# Fitting a helical minibinder to Peptidase C1A

The starting design is a 93-residue helical minibinder set against Peptidase C1A from Cannabaceae, possibly a single domain of that protein.

Target: MVGLLLGRGIFTWKDKGILPDVKDQEHSNCCWAIATLSAIEAHHKKATNHEIKLSTQELIDFCPRQENGKGHPRKALEYIIESGVSYADEYPFVGLRDVPTHKPNWTRKYNTSDHYGCVSSIKEMKRVIKDVGPIVASVRGKPFGDVQGSDIYGLGLDESNITGEKEFHAVLLIGYGYDKENDQYYWIVQNSWGKNWGENGYGRVTQNAYIVKPRGWYPVLNV

Starting design: MRRRKPVRFRNPRNQRKYERLMRRLREIDRRLERLARRYRRIDREFYRQTKFERYRVEYIADFLEEKGDKLNDEQWRLLEKTADEIAEFARQR

Predicted starting complex, target first:
């Protein structure tokens, strides 16, 4: 009880039957697309008890990028609001294409509502994760690849020691907790680097791993 | 179309093909934009198809900026064929 009263309680969706399978982006640089679609798949399963699998490849091919050329979860949500998105079996993953000649032969598309959610504080991110469902957030990408097993990414991370351009990696936040040994609050994440990363594709990151500012995006469904 | 900075290729033949195809894509997109505005409230399915073709135009343009300097003749032919398909869509109304 003391940990819960101090905001040190643990929550996770991991064993609650709503999460999609861990995916592997391989060489496609599509974490923003995978995390966004995994959020939609999880929220759909939570609301309807039915599994869906949505097309990462459609977002790779057609979703608009930011002005810096990089994908972003907000852009993915906006694309889906405007256009819907195909199911994965109708537009399967192939990664990067040699030439952009493909056009989906869509028989139907999945649609969300006409808006998405965004939260900008750790308190609200926790509330939405628990009360609504998993959310998409960015963590620093380069040191993130060193996470092993039960490690917590971001212990000792200090923005003043970063000398290059910041690289961010989009992940699905599925929970949160507190680690007594390091006196550290953390997020529980589903990554998109396959099951050999972390603990079967899952990991923990310090809540300050996205140091610039906390922010999360999530779908709003019409179900 | 999204605003784009000029790109300088090392291969002058591919530079010329790039400039030609980009000019063509801009013309196609201007027509698609007019169709989307005209049909937005008249024919929702045609409007969505038109918006999708605009996404295809942007996809090709982004690809050309990143990869155009190293494309071979067959890849250029496939891209021109794809532009033909989008242009044909844009002409049907």
């Amino acid at each position: 009880m003391v940990g819960l009263l101090l905001g040190r309680g643990i929550f996770t969706w991991k064993d609650k039957g709503i999460l999609p399978d861990v995916k592997d982006q391989e060489h496609s640089n599509c974490c923003w697309a995978i995390a966004t679609l995994s959020a939609i798949e999880a929220h759909h399963k939570k609301a309807t008890n039915h599994e869906i699998k949505l097309s990462t490849q459609e977002l790779i091919d057609f979703c608009p990028r930011q002005e810096n050329g990089k994908g972003h979860p907000r852009k993915a949500l906006e694309y889906i609001i405007e256009s819907g998105v195909s199911y994965a079996d109708e537009y399967p993953f192939v990664g990067l294409r040699d030439v952009p000649t493909h056009k989906p032969n869509w028989t139907r598309k999945y649609n969300t509502s006409d808006h998405y959610g965004c939260v900008s504080s750790i308190k609200e991110m926790k509330r939405v994760i628990k009360d609504v469902g998993p959310i998409v957030a960015s963590v620093r990408g380069k040191p993130f690849g060193d996470v092993q097993g039960s490690d917590i990414y971001g212990l000792g991370l200090d923005e003043s020691n970063i000398t290059g351009e910041k690289e961010f990696h989009a992940v699905l936040l599925i929970g949160y907790g507190y680690d007594k040994e390091n006196d550290q609050y953390y997020w529980i994440v589903q990554n998109s680097w396959g099951k050999n990363w972390g603990e079967n594709g899952y990991g923990r990151v310090t809540q300050n791993a996205y140091i610039v500012k906390p922010r999360g995006w999530y779908p709003v469904l019409n179900v | 179309m999204r605003r784009r900075k000029p790109v300088r290729f090392r291969n002058p033949r591919n530079q010329r093909k790039y400039e030609r195809l980009m000019r063509r894509l801009r013309e196609i997109d201007r027509r698609l934009e007019r169709l989307a505005r005209r049909y937005r409230r008249i024919d929702r399915e045609f409007y969505r198809q038109t918006k999708f073709e605009r996404y295809r135009v942007e996809y090709i343009a982004d690809f050309l900026e990143e990869k155009g300097d190293k494309l071979n003749d067959e890849q250029w032919r496939l891209l021109e064929k794809t532009a033909d398909e989008i242009a044909e869509f844009a002409r049907q109304r």

The binder's second helix supplies most of the interface. At one end, R48 and K51 meet target S83 and E82. In the middle, F52, Y55 and Y59 cover a patch that includes target F62, P64, Y79 and W106. Farther along, F63 lies against the target loop at D98, V99 and P100, while Q75, L78 and L79 of the third helix gather around target V99.

All structures and changes in binding here come from computation, not measurement. Each step is compared with the template, the best design up to that point.

## Step 1: F52I/Y59A/Q75E

What F52I/Y59A/Q75E does to predicted binding is weaken it. I52 trades contact with target F62 and K103 for Y79. A59 loses the tyrosine's hydrogen bond to target D61 and most of its packing, while E75 still touches target V99. Lost aromatic surface is a plausible cause, and the starting design remains the template.

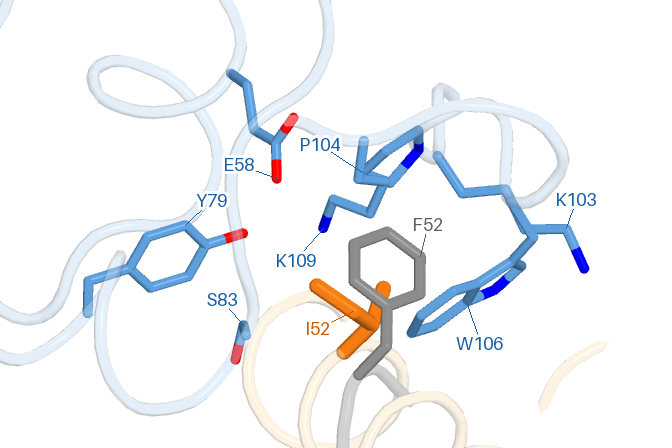
F52I near target Y79, P104 and W106, with the old side chain gray, the new one orange and target residues blue. Throughout, dashed lines are the polar contacts of just the one model drawn; a bond that most other predictions lack is treated as absent in the text.

## Step 2: A36E/Y55N/D73E

Modelled binding after A36E/Y55N/D73E is much weaker, with no reliable placement on the target. Binder A36 and D73 have no lasting target contacts, so suspicion falls on position 55, where a small amide replaces a ring resting on target P64 and Y79. The swaps are discarded.

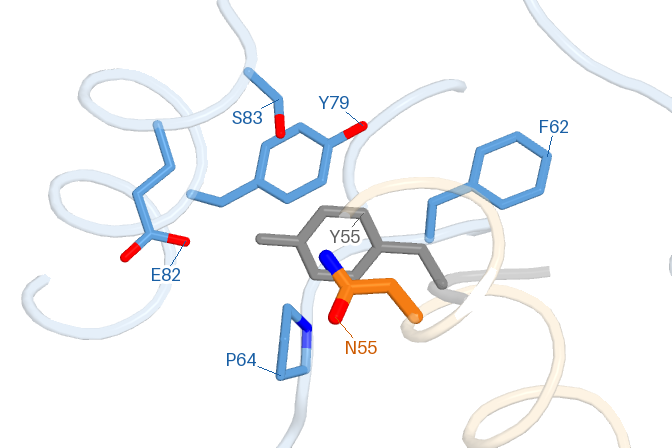
Y55N beside target F62, P64 and Y79.

## Step 3: F52M/I60M/L78H

The variant F52M/I60M/L78H brings a large predicted loss of affinity, and its position becomes uncertain. The swaps alter the binder's hydrophobic contacts with target W106, P100 and V99, respectively. Their effects cannot be separated, and none is kept.

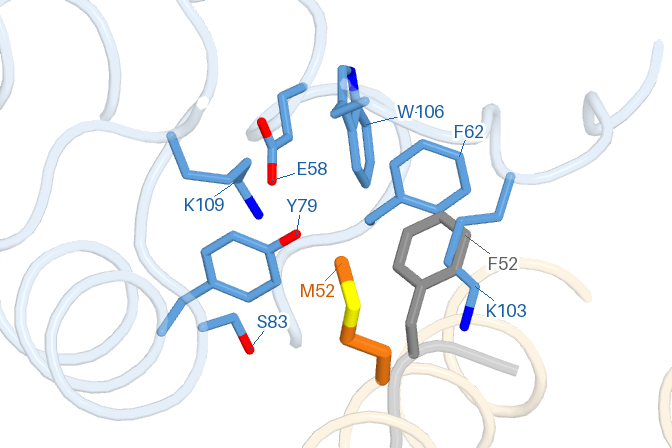
F52M among target F62, K103 and W106.

## Step 4: Y55N/F63W/Q75E

Adding Y55N/F63W/Q75E should make binding far looser, and no dependable complex emerges. The ring against target P64 and Y79 is again removed, while a bulkier ring and a negative charge arrive near the loop bearing target D98. Any of these could contribute, and the template stands.

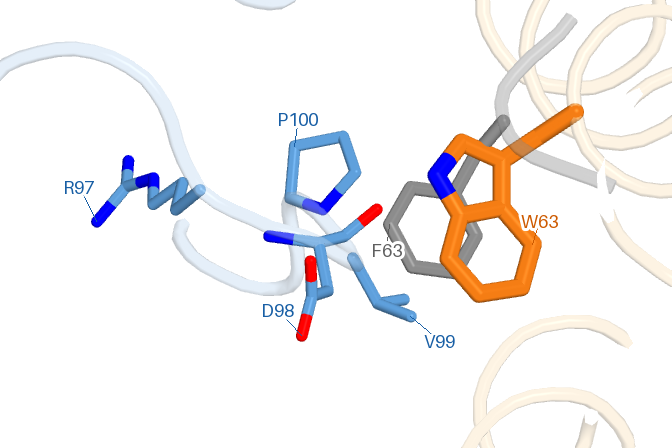
F63W beside target R97, D98, V99 and P100.

## Step 5: F63Y

F63Y alone sharply weakens predicted binding and is dropped. Y63 keeps the packing on target D98, V99 and P100 and adds a hydrogen bond to the D98 backbone. However, binder Y59 loses its bond to target D61, and binder R48 no longer packs against target S83. Accommodating the hydroxyl may shift the helix, so a new hydrogen bond need not be a net gain.

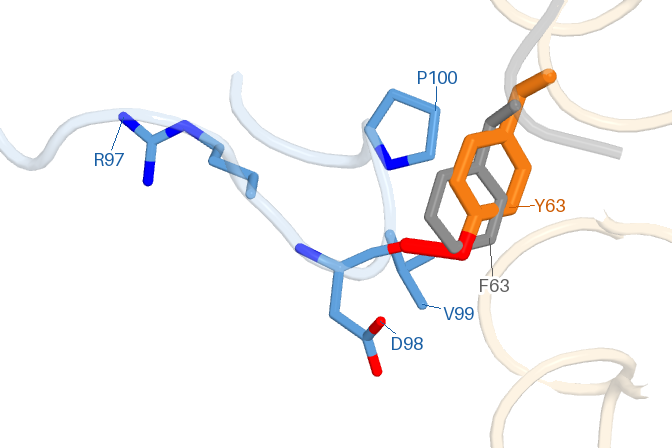
F63Y along the target loop from R97 to P100.

## Step 6: E53Q/Y55N/F63Q

Binding after E53Q/Y55N/F63Q is predicted to be far weaker, without a credible docked arrangement. Q53 lacks the charge for the salt bridge to target K103, and amides replace the rings at binder positions 55 and 63. Charge pairing and nonpolar packing probably both suffer. The template is unchanged.

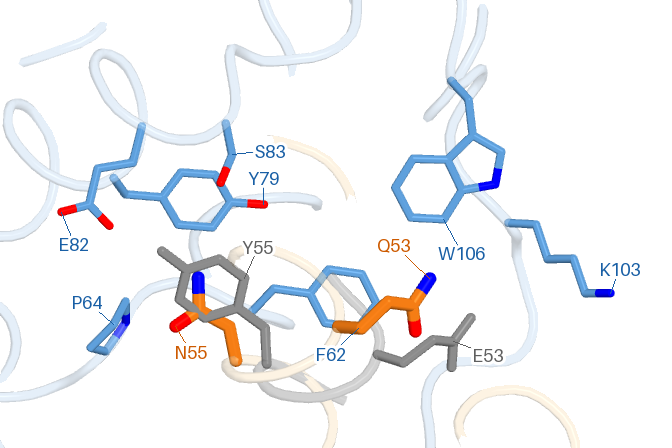
Y55N and E53Q, with target P64, Y79 and K103.

## Step 7: K51H/R56Q/Y59E

For K51H/R56Q/Y59E, computed affinity falls steeply and the binder finds no settled position. The swaps shorten side chains that reach target E82 and K103. E59 also puts a carboxylate where tyrosine bonded to the acidic target D61, which could be repulsive. The set is rejected.

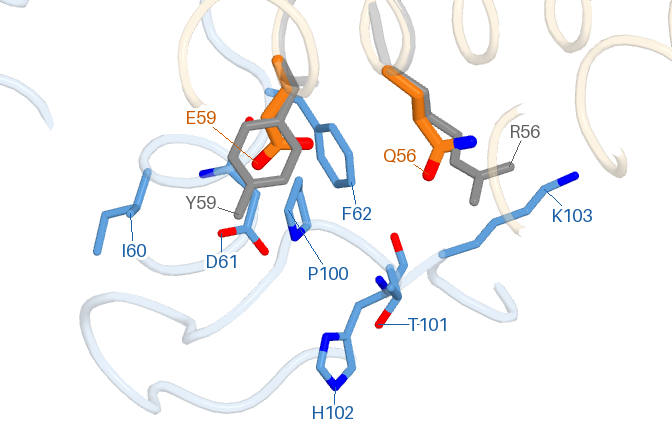
Y59E and R56Q, laid onto the template's pose, near target D61, F62, P100 and K103.

## Step 8: F63L

Adding F63L should make binding tighter. Leucine packs against target R97 and D98, giving up V99 and P100. Binder D62 gains a salt bridge with target R97, and binder Y59 now touches R97 and bonds to the target's D98 backbone instead of D61. The smaller nonpolar side chain seems to let the helix settle against this loop, outweighing some lost packing elsewhere. This variant becomes the template.

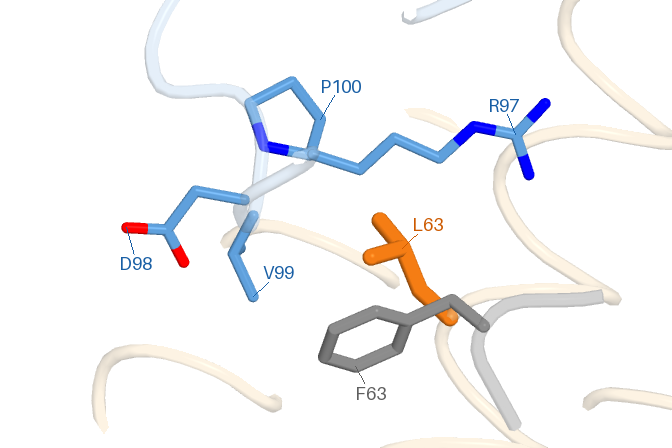
F63L with target R97, D98, V99 and P100.

## Step 9: Y55H/Y59N/L63D

Y55H/Y59N/L63D greatly weakens predicted binding and leaves the placement unresolved. Smaller polar residues replace the tyrosines covering target P64, Y79, F62 and P100, and D63 brings negative charge toward target D98. The helix probably loses too much of its nonpolar face, so the F63L template stays.

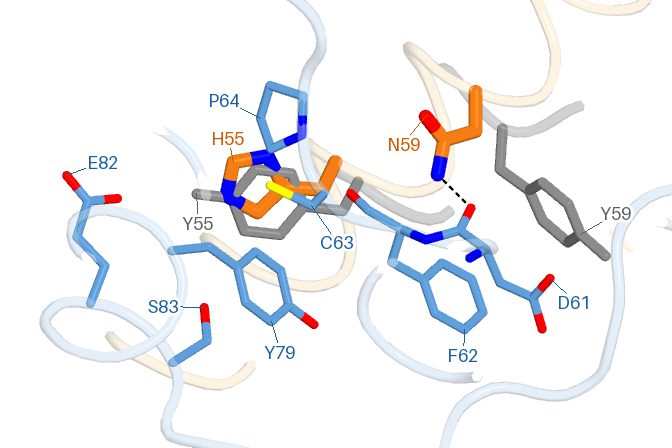
Y55H and Y59N near target D61, F62, P64 and Y79.

## Step 10: F52Q/Y59F/K67R

Predicted binding after F52Q/Y59F/K67R is stronger. Q52 gives up target F62 and P104 but stays against W106 and forms hydrogen bonds with Y79 and K109. F59 retains the packing on target D61, F62, R97 and P100 without the hydroxyl's backbone bond. R67, like the lysine before it, bonds to the target's R97 backbone and pairs with D98.

Binder Y55 also gains contact with target F62. The new polar bonds at position 52 may help, but no swap is tested alone. All three pass into the template.

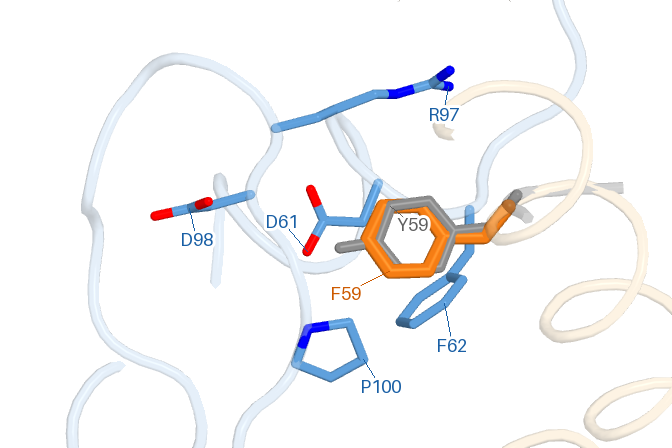
Y59F among target D61, F62, R97 and P100.

## Step 11: K51Q/Q52R/L78I

The variant K51Q/Q52R/L78I suffers a large predicted drop in affinity. Q51 reduces the salt bridge with target E82 to a neutral hydrogen bond. R52 loses the bonds to target Y79 and K109, whose positive charge may repel it, and I78 loses target T101. With several contacts degraded together, the variant is set aside.

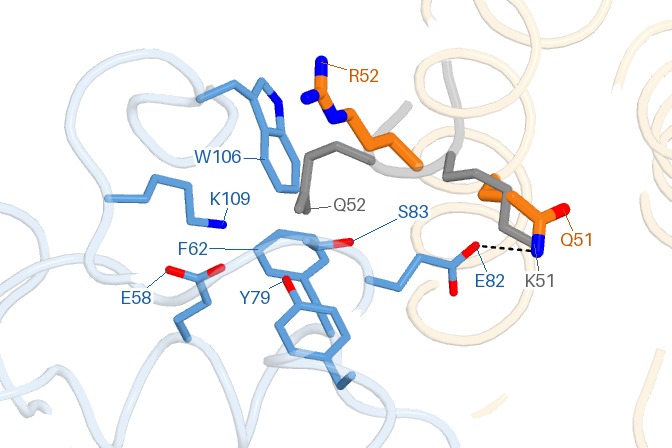
Q52R and K51Q near target Y79, E82, W106 and K109.

## Step 12: Y55L

Y55L should loosen binding greatly. Leucine touches target Y79 and W106 but loses F62, P64 and the hydrogen bond to E82. Binder R48 also lets go of target S83 and N111. Hydrophobicity alone seems insufficient here, since tyrosine offers both a broad ring and a polar tip. Y55 is retained.

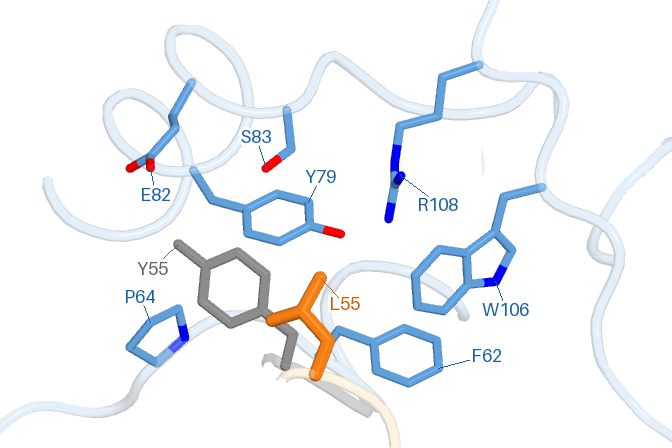
Y55L among target F62, P64, Y79, E82 and W106.

## Step 13: K51E

What K51E does to modelled binding is weaken it severely, leaving no trustworthy complex. Lysine forms a salt bridge with target E82, so the charge reversal probably turns attraction into repulsion. The template keeps K51.

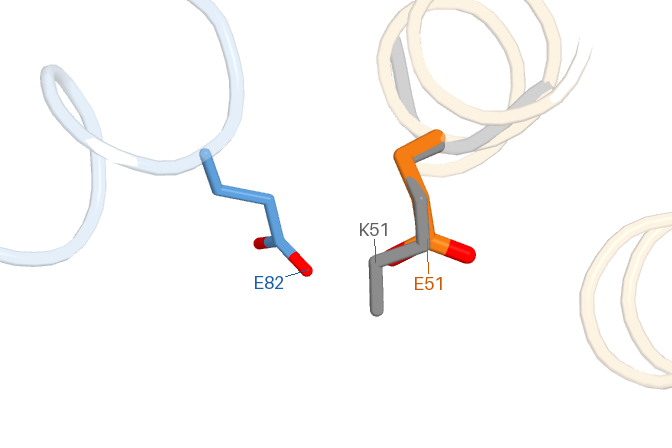
K51E, laid onto the template's pose, beside target E82.

## Step 14: Q75Y

Binding after Q75Y is expected to be much weaker, and the binder's position is uncertain. Glutamine simply rests against target V99. A rigid ring may crowd that spot, though the contacts do not establish a cause. Q75 stays.

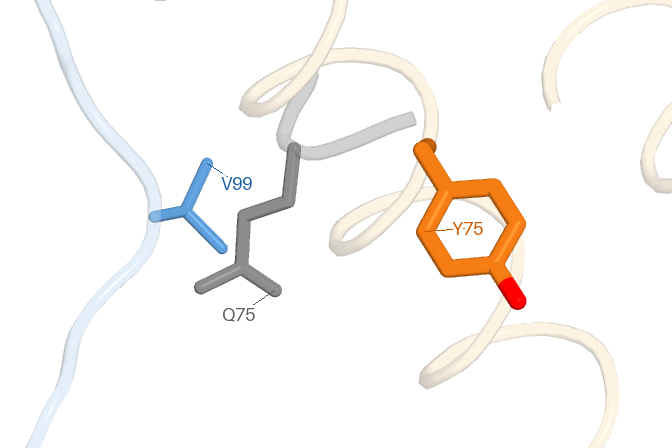
Q75Y, laid onto the template's pose, beside target V99.

## Step 15: R48L/K51R/L79K

With R48L/K51R/L79K comes a large predicted affinity loss and no convincing placement. Leucine cannot supply arginine's hydrogen bonds to target N111 and the backbone of E82 and S83. K79 introduces charge beside the nonpolar target V99, while R51 preserves the charge facing E82. The first and last swaps are the likelier culprits, but none is kept.

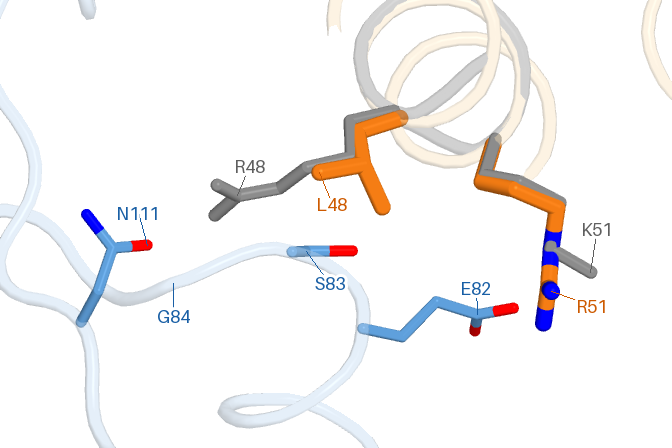
R48L and K51R, laid onto the template's pose, near target E82, S83 and N111.

## Step 16: D62N/L63N/E85Q

Adding D62N/L63N/E85Q should weaken binding considerably, and no clear binding mode remains. N62 cannot form the salt bridge to target R97, and N63 makes the neighboring contact polar. Binder E85 only grazes target K103, so the changes beside R97 probably matter more. The template holds.

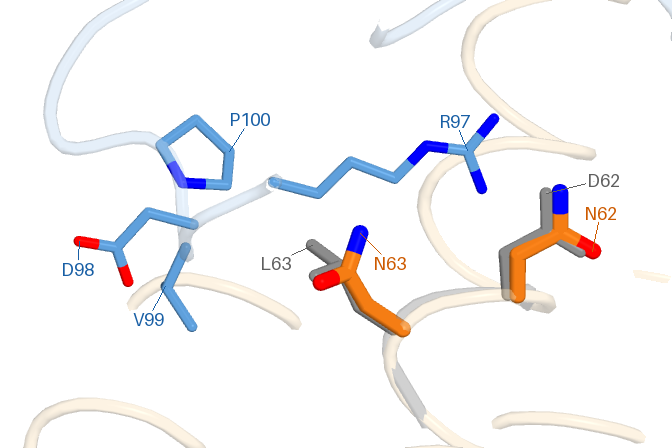
L63N and D62N, laid onto the template's pose, near target R97 and D98.

## Step 17: R48Y/R56A/F59Y

R48Y/R56A/F59Y heavily weakens predicted binding, with no reliable docking. Tyrosine is unlikely to reproduce R48's bonds around target S83, and alanine removes most of a side chain touching target F62. Y59 was accommodated in earlier templates, which points tentatively to the other swaps. All are discarded.

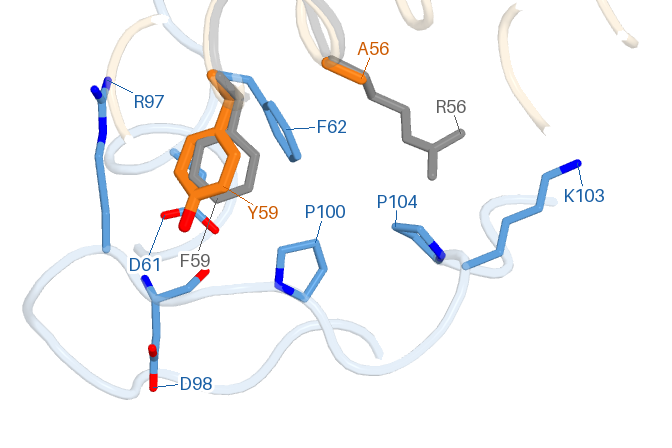
F59Y and R56A, laid onto the template's pose, near target D61, F62, P100 and K103.

## Step 18: R56Q

Predicted binding after R56Q is about the same. Glutamine keeps the contact with target F62 and also touches K103, which gains a salt bridge from binder E53 and packing from binder T82. These additions yield no clear benefit, so R56 stays. Its charge appears dispensable, suggesting that the loss in step 7 came mainly from the other swaps.

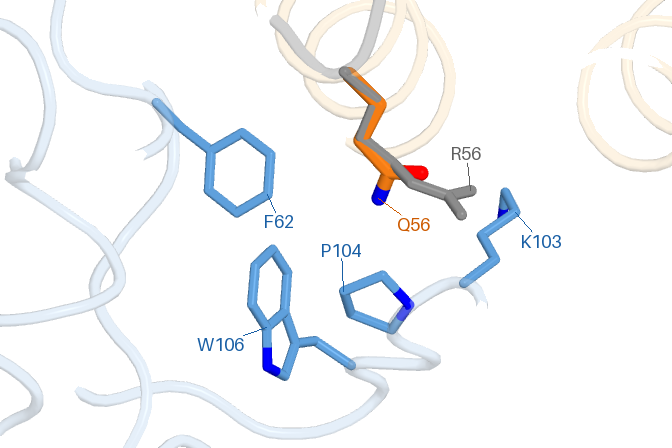
R56Q near target F62, K103, P104 and W106.

## The resulting design

The best design is the template from step 10, carrying F52Q/Y59F/F63L/K67R. It is predicted to bind far more strongly than the start, with a confidently modelled interface.

Final design: MRRRKPVRFRNPRNQRKYERLMRRLREIDRRLERLARRYRRIDREFYRQTKQERYRVEFIADLLEERGDKLNDEQWRLLEKTADEIAEFARQR

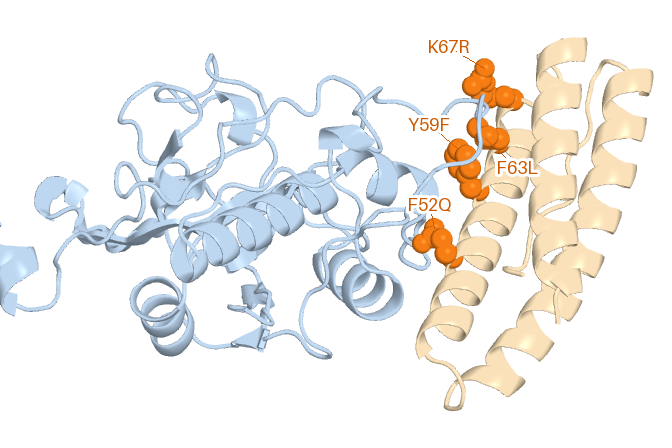
The whole final complex, with the target pale blue, the binder pale orange and side chains that differ from the start as orange spheres.

## What this target wants

The predictions favor a second helix with an aromatic center and polar partners on either side. Binder position 55 prefers tyrosine, covering target F62, P64 and Y79 while bonding to E82. Position 59 suits a ring over target F62 and P100, and position 63 prefers leucine against target R97 and D98.

At one end, the models favor K51 opposite target E82. The best design also uses R48 to bond around target S83 and Q52 to reach target Y79 and K109. At the other end, binder D62 and R67 complement target R97 and D98. Support for these last four choices comes from contacts and combined swaps. Binder Q75, L78 and L79 enclose target V99, and position 56 accepts arginine or glutamine.

The clearest things to avoid, by prediction, are a negative charge at binder position 51, leucine at 55, and tyrosine at 63 or 75. Small or polar replacements for the central rings also fare poorly, though only tested alongside other swaps.